# Side-chain chemistry at a minibinder interface with 8-oxo-dGTP diphosphatase

The chosen site on 8-oxo-dGTP diphosphatase from Pseudonocardiaceae poses a mixed chemical problem. Small hydrophobic side chains lie among arginines, acidic residues and polar loops, so a binder must cover nonpolar surface while accommodating both kinds of charge. All structures and binding effects described here are computed estimates that await experimental confirmation.

Target sequence: MSEHMVIGAAVIQDGRLLVARRASPPCVAGRWEFPGDEMGPDENEQATVRRVFAVEFNTLLSLWTERVLSDRWIHSWRKVEGESVPATLRLLRCRVENGTTLDLAAGEPRPNRLAYDESRWVPLDELHDVYPWSDEHAYLAEELAALYHYEAQFPHDIG

Starting 65-residue minibinder: MSEDSEEKLLRYVVKIANDPDADPDIDDPEFQKLLANVPDDVANVYIYALKKIKEYRKEEEEEEQ

Backbone model:
Amino acid sequence: MSEHMVIGAAVIQDGRLLVARRASPPCVAGRWEFPGDEMGPDENEQATVRRVFAVEFNTLLSLWTERVLSDRWIHSWRKVEGESVPATLRLLRCRVENGTTLDLAAGEPRPNRLAYDESRWVPLDELHDVYPWSDEHAYLAEELAALYHYEAQFPHDIG
Amino acid sequence: MSEDSEEKLLRYVVKIANDPDADPDIDDPEFQKLLANVPDDVANVYIYALKKIKEYRKEEEEEEQ
């Protein structure tokens, strides 16, 4: 019995969250979300994130998953139309390795139009300006913003 | 000491992802040669990446019909 796990990557640099706009399928095209995808057979969370960034963002840069920020059950994953396909949307904080940077220049959306056609670095206190969200991801963005505010008040070393 | 083997595999997959006319063929001899130079768990990431590219392009064809 396989369980559907969908991985979302929370990549944060300089107080900004990387968000991406869906290009497909039509029912979600134009909505913003955390970059991610369903975890494949024989993939782990790290591998899923690496694959998404290789395919969607042309990055040769390393990302690594730090920890789970949130799990959220979702009613229907877009794999089977007309049927409820339950899944867990797992949001992972991802850290860019030292010396790596994703290019977010405003004029460089991904041209291949796979899952995403645009990306944006958004300050964590401006996530309310992102519209429209994929519904499941709006709640995750609110949770992340709250978590980030709490951690800024009580910075503790990860050690 | 070369992490170049995975990097070459990544560059291959990125090239396919950026060329909408490319056929993401897992059986391509160049791809198979690159897979042979990395551990199986690494290879599986890029095999699945090509499968996802193929799925996305198939969905686009169906939407245009």

The binder presents helices 1 and 3 to the site. Every mutation is made in the binder, and each round is compared with the template, the best design up to that point.

## Val13 to Met and Ala17 to Tyr

In helix 1, Val13 grazes target Val55, and Ala17 forms a backbone hydrogen bond with target Asn112. Predicted binding deteriorates versus the template. No reliable pose emerges; the added bulk may crowd the interface, though neither mutation is isolated.

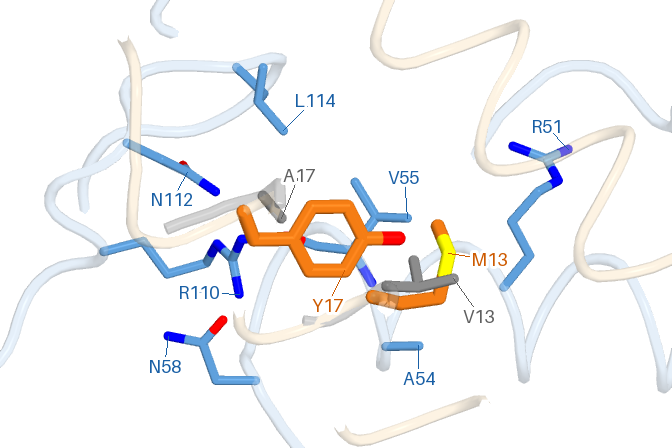
Val13 to Met and Ala17 to Tyr are laid onto the template pose near target Val55 and Asn112, with old side chains gray, new ones orange and target residues blue. Dashes in these pictures mark polar contacts in a single prediction; a bond that most other predictions lack is treated as absent in the text.

## Asn44 to Arg and Val45 to Ser

In helix 3, Asn44 brushes target Asp42, while Val45 rests against target Ala47 and Arg51. Our model suggests that the pair leaves recognition about the same. Neither new residue keeps a steady contact, so valine's packing seems dispensable in this template.

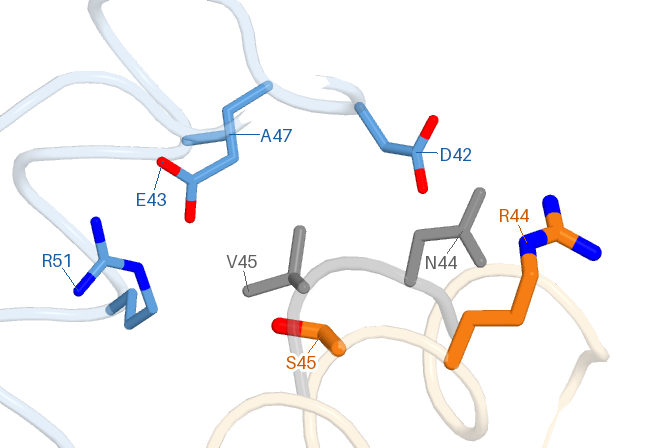
Asn44 to Arg and Val45 to Ser appear with target Asp42, Ala47 and Arg51.

## Lys52 to Leu and Tyr56 to Phe

Further along helix 3, Lys52 forms a salt bridge with target Asp37, and Tyr56 lies against target Leu114 and Ala115. Versus the template, the variant is predicted to bind worse. Its placement is uncertain, but leucine cannot pair with aspartate and phenylalanine lacks tyrosine's hydroxyl; either loss could matter.

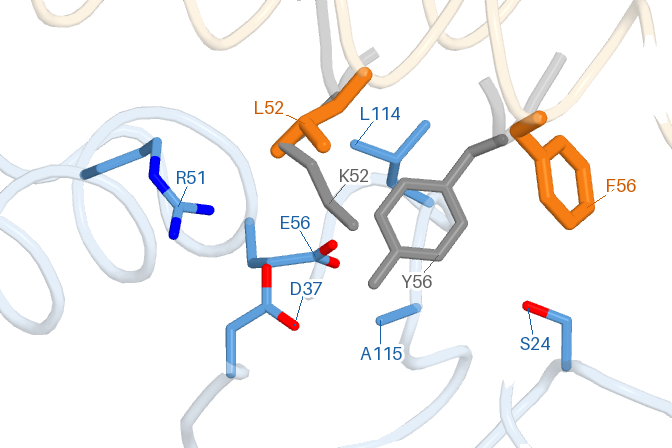
Lys52 to Leu and Tyr56 to Phe appear with target Asp37, Leu114 and Ala115.

## Tyr56 to His and Glu63 to Asp

Tyr56 covers target Leu114 and Ala115, and Glu63, near the binder's C-terminus, meets target Pro26. All told, these smaller side chains make little difference to predicted binding. Without a dependable pose, this apparent tolerance has no structural explanation.

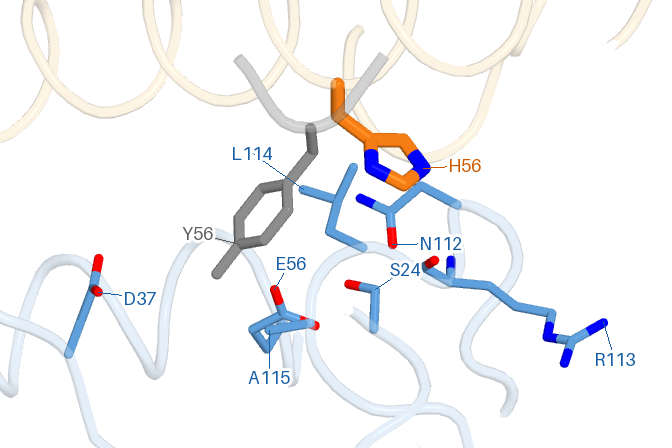
Tyr56 to His appears with target Asp37, Leu114 and Ala115.

## Ala17 to Ile

Ala17 bonds to target Asn112 through the backbone. The isoleucine variant looks like neither a better nor a worse binder in the model. A backbone bond could survive a side-chain change, but the pose is too uncertain to confirm this.

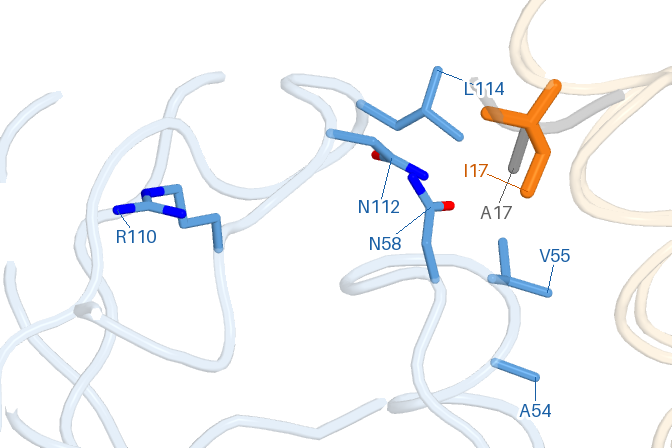
Ala17 to Ile appears with target Val55, Asn58 and Asn112.

## Tyr48 to Leu and Ala49 to Phe

In helix 3, Tyr48 spreads over target Gly40, Pro41, Glu43 and Arg51, and Ala49 also meets Arg51. The computed verdict is weakened binding. No trustworthy pose results; phenylalanine may overfill alanine's space, although the leucine could also contribute.

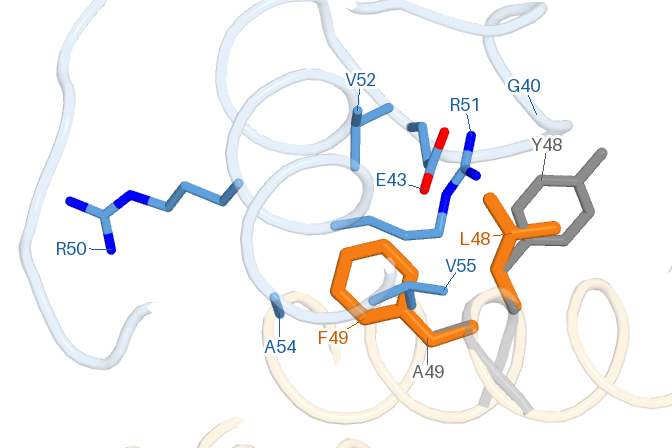
Tyr48 to Leu and Ala49 to Phe are laid onto the template pose near target Gly40, Glu43 and Arg51.

## Tyr48 to Thr

This mutation alone removes the ring spanning target Gly40, Pro41, Glu43 and Arg51. Predicted binding holds steady. Threonine retains only the Arg51 contact, suggesting that tyrosine's wider reach contributes little.

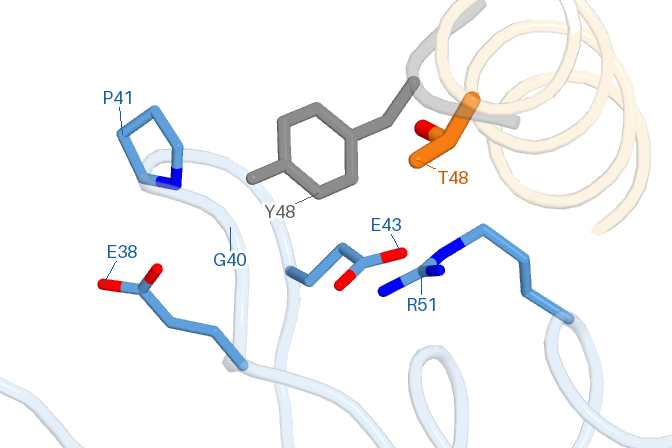
Tyr48 to Thr appears with target Gly40, Pro41, Glu43 and Arg51.

## Asn44 to Arg and Tyr46 to Phe

Asn44 lightly touches target Asp42, while Tyr46, also in helix 3, has no persistent partner. Our model suggests that the pair greatly enhances recognition, and it becomes the template.

Arg44 hydrogen-bonds to the backbone of target Asp42, and Phe46 settles against target Ala54 and Leu60. Target Arg50 exchanges its salt bridge to binder Glu6 for one to binder Asp41, and gains contact with binder Val45. Binder Leu10 shifts from target Leu60 toward Asn58. Removing the hydroxyl plausibly suits the nonpolar patch, but neither mutation is tested alone.

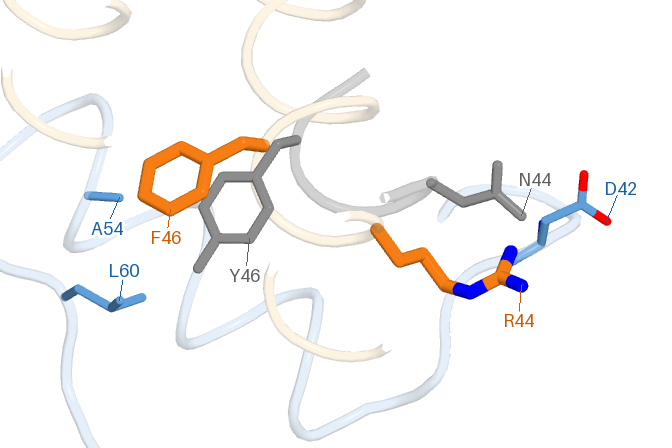
Asn44 to Arg and Tyr46 to Phe appear with target Asp42, Ala54 and Leu60.

## Leu10 to Ala and Tyr56 to Arg

Leu10, in helix 1, nestles against target Ala54, Asn58 and Thr59, while Tyr56 contacts target Leu114. Versus the template, the variant is expected to bind far worse. The model cannot place it reliably. Shortening the leucine and putting a charge beside a hydrophobe are both plausible costs.

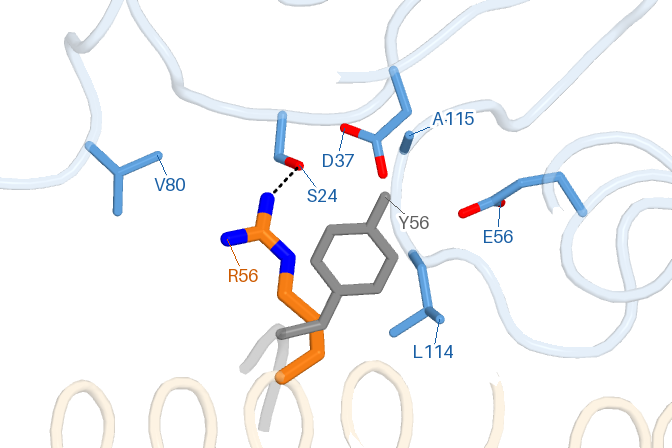
Tyr56 to Arg appears with target Asp37, Leu114 and Ala115.

## Lys52 to Arg

Lys52 pairs with target Asp37 while lying against the like-charged target Arg51. All told, the arginine variant is predicted to bind more strongly, and it is carried forward.

Arg52 keeps the salt bridge and adds packing against Asp37. Binder Asn18, Ile53 and Glu59 also gain contacts with target Asn112, Val55 and Arg78, respectively. The broad guanidinium group probably fits well enough to offset the nearby positive charges of target Arg51 and Arg78.

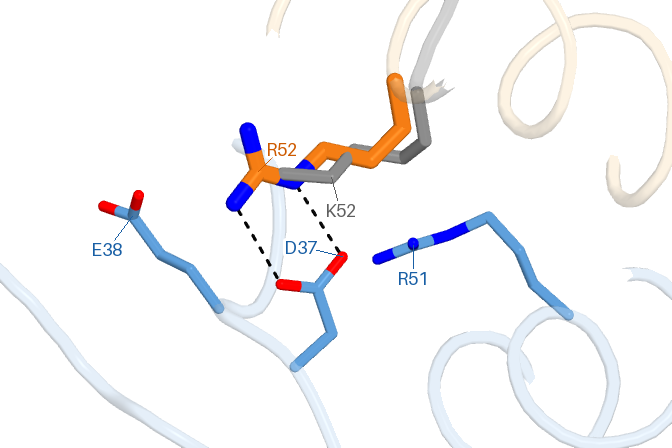
Lys52 to Arg appears with target Asp37, Glu38 and Arg51.

## Leu10 to Phe

Leu10 sits against target Ala54, Asn58 and Thr59. In the model, the phenylalanine variant looks like a far worse binder. The ring keeps these contacts and reaches target Leu60, but binder Phe46 loses Leu60, and target Arg50 pairs with binder Glu6 in place of Asp41. The larger side chain seems to undo part of the arrangement that accompanied the earlier large gain.

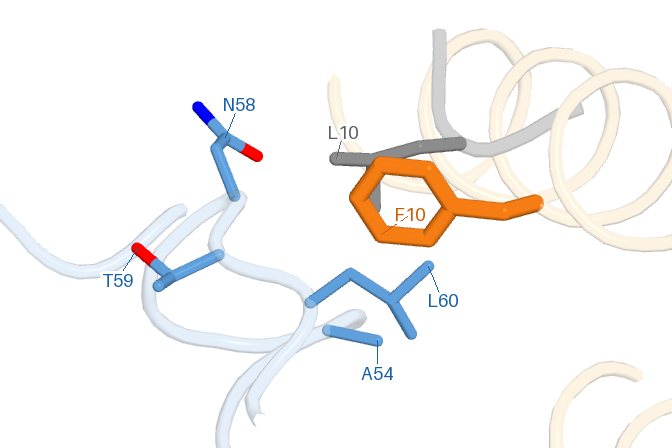
Leu10 to Phe appears with target Ala54, Asn58, Thr59 and Leu60.

## Asn18 to Trp and Ala49 to Leu

Asn18, in helix 1, hydrogen-bonds to target Asn112, and Ala49 abuts target Arg51. The computed verdict is greatly weakened binding, with no credible pose. Enlarging position 49 again accompanies a loss, which hints at limited room, but tryptophan could equally disrupt the polar contact.

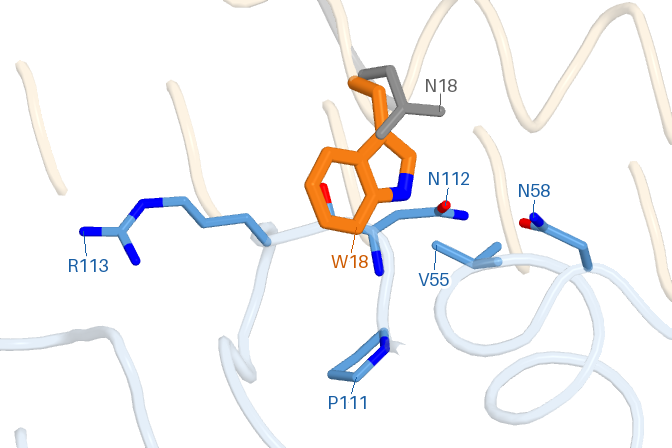
Asn18 to Trp is laid onto the template pose near target Asn58, Pro111 and Asn112.

## Asn18 to Arg and Phe46 to Leu

Asn18 engages target Asn112, and Phe46 covers target Ala54 and Leu60. Predicted binding improves, and both mutations enter the template.

Arg18 preserves the hydrogen bond and packing with Asn112, whereas Leu46 only skims Ala54. Binder Ile53 gains target Leu114, and binder Arg52 no longer sits near target Arg78. These adjustments may help, but the contacts do not clearly explain the gain or assign it to either mutation.

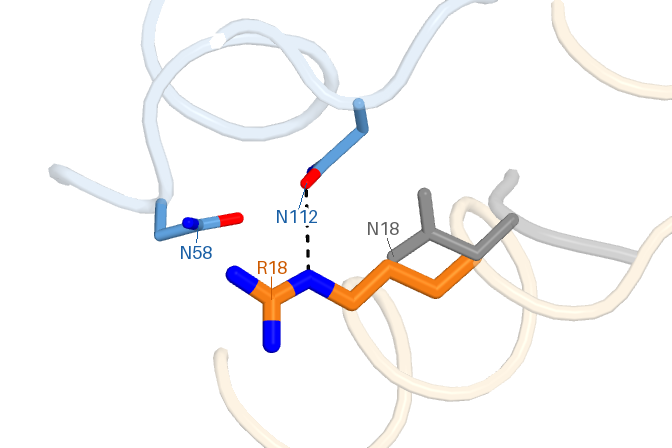
Asn18 to Arg appears with target Asn58 and Asn112.

## Leu10 to Ala and Val45 to Glu

Leu10 contacts target Ala54 and Thr59, while Val45 lies against target Ala47, Arg50 and Arg51. Our model suggests that the pair severely hinders recognition. Ala10 merely brushes target Leu60. Glu45 forms a salt bridge with Arg50, but binder Asp41 loses its own, and binder Arg18 loses its hydrogen bond to target Asn112. Either mutation could be responsible.

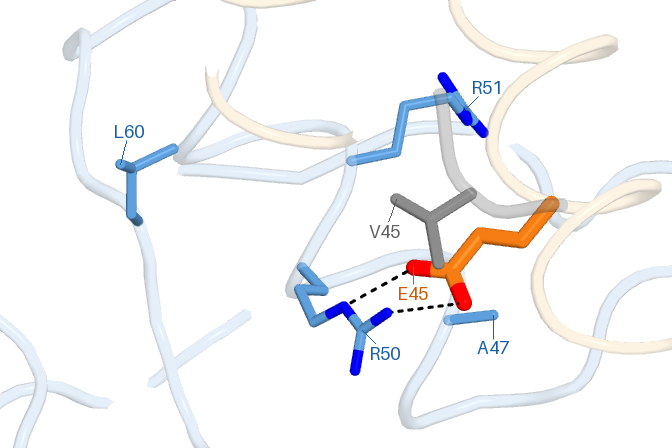
Val45 to Glu appears with target Ala47, Arg50 and Arg51.

## Val45 to Glu

Here only the valine facing target Ala47, Arg50 and Arg51 changes. Versus the template, the variant is predicted to bind far worse.

Glu45 bridges to Arg50 but loses Arg51. The binder also gives up Asp41's salt bridge to Arg50, Val42's contact with target Leu60 and Tyr56's hydrogen bond to target Asp37. Because serine was tolerated in an earlier template, glutamate's charge or length is a likelier cause than polarity alone.

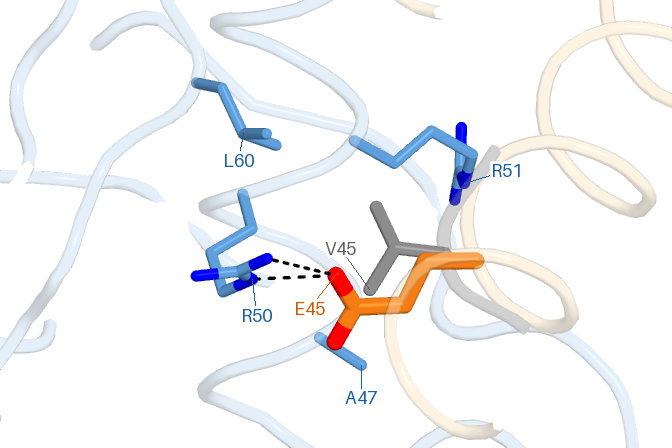
Val45 to Glu appears with target Ala47, Arg50, Arg51 and Leu60.

## Val14 to Ile and Val45 to Glu

Val14, in helix 1, touches target Asn58, and Val45 meets target Ala47, Arg50 and Arg51. All told, the variant is expected to bind much more weakly. Its pose is unresolved, and since glutamate alone suffices for a large loss, isoleucine's effect remains unknown.

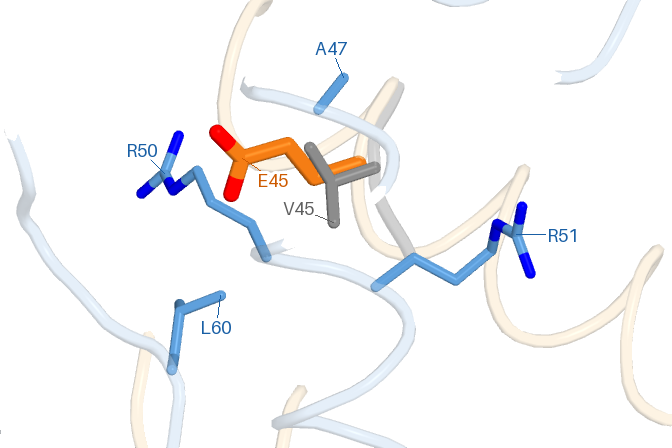
Val45 to Glu is laid onto the template pose near target Ala47, Arg50 and Arg51.

## Val45 to Glu and Leu46 to Phe

Val45 rests on target Ala47, Arg50 and Arg51, while Leu46 grazes target Ala54. The modelled variant looks like a far worse binder. Phe46 reaches target Leu60, but binder Val42 loses that contact, and Glu45 again replaces binder Asp41 as the partner of Arg50. The restored ring apparently cannot compensate.

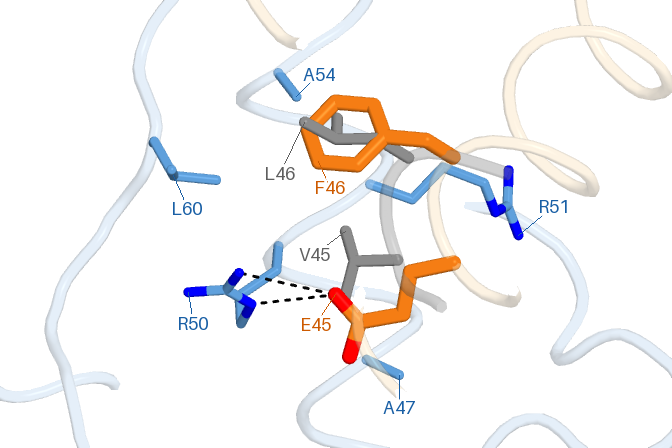
Val45 to Glu and Leu46 to Phe appear with target Arg50, Ala54 and Leu60.

## Val45 to Glu and Tyr56 to His

Val45 contacts target Ala47, Arg50 and Arg51; Tyr56 hydrogen-bonds to target Asp37 and covers Leu114 and Ala115. The computed verdict is greatly weakened binding.

Glu45 pairs with Arg50, His56 only brushes Asp37 and Ala115, and binder Val42 and Ile53 lose target Leu60 and Val55. Binder Asp41 keeps its salt bridge, so competition for Arg50 may not be the whole story. Loss of the Val42 contact recurs in every Glu45 variant with a reliable pose.

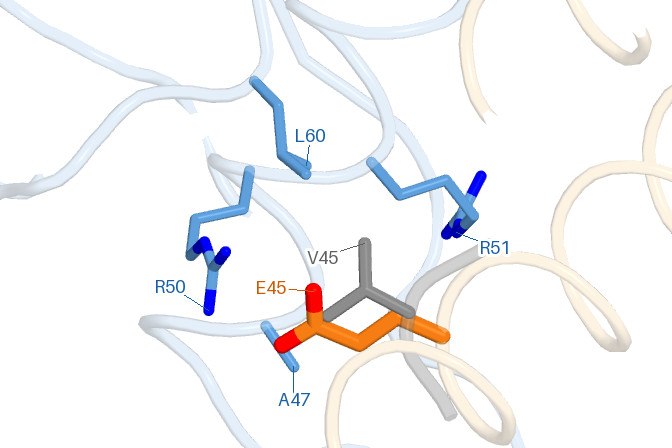
Val45 to Glu appears with target Arg50, Arg51 and Leu60.

## What the predictions favor

The best design carries Asn18 to Arg, Asn44 to Arg, Tyr46 to Leu and Lys52 to Arg. It has a confidently modelled interface and is predicted to bind far better than the starting design.

Best design: MSEDSEEKLLRYVVKIARDPDADPDIDDPEFQKLLANVPDDVARVLIYALKRIKEYRKEEEEEEQ

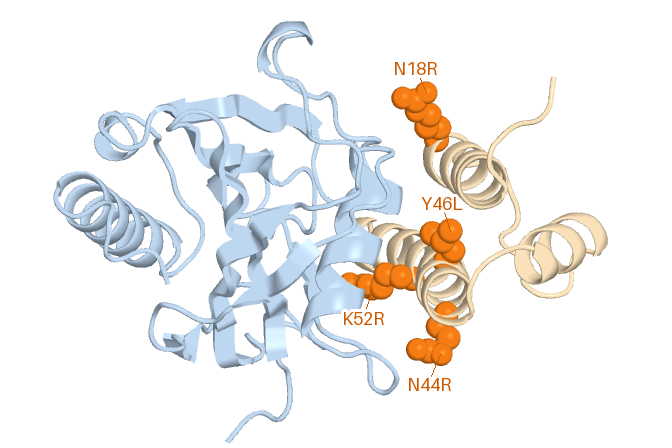
The final complex shows the target in pale blue and the binder in pale orange, with side chains that differ from the start as orange spheres.

The predictions favor a compact aliphatic core. Binder Leu10 meets target Ala54 and Thr59, Val14 meets Asn58, Val42 meets Leu60, Val45 and Ala49 meet Arg51, and Ile53 meets Val55 and Leu114. Position 46 does well as phenylalanine or leucine, although each arrives with a second mutation, as does the retained Arg44.

Around this core, the modelled target favors an acid at binder position 41 for its Arg50, arginine at 52 for its Asp37, and a hydrogen-bonding side chain at 18 for its Asn112. Binder Tyr56 supplies both a hydroxyl for target Asp37 and a ring for Leu114 and Ala115. Positions 17 and 48 appear more permissive, at least in the starting design.

The clearest things to avoid are phenylalanine at 10 and glutamate at 45. Alanine at 10, bulk at 49 and loss of the charge at 52 are also suspect, though tested only in pairs. On this surface, a new contact or salt bridge can lower predicted affinity when it comes at the expense of existing ones.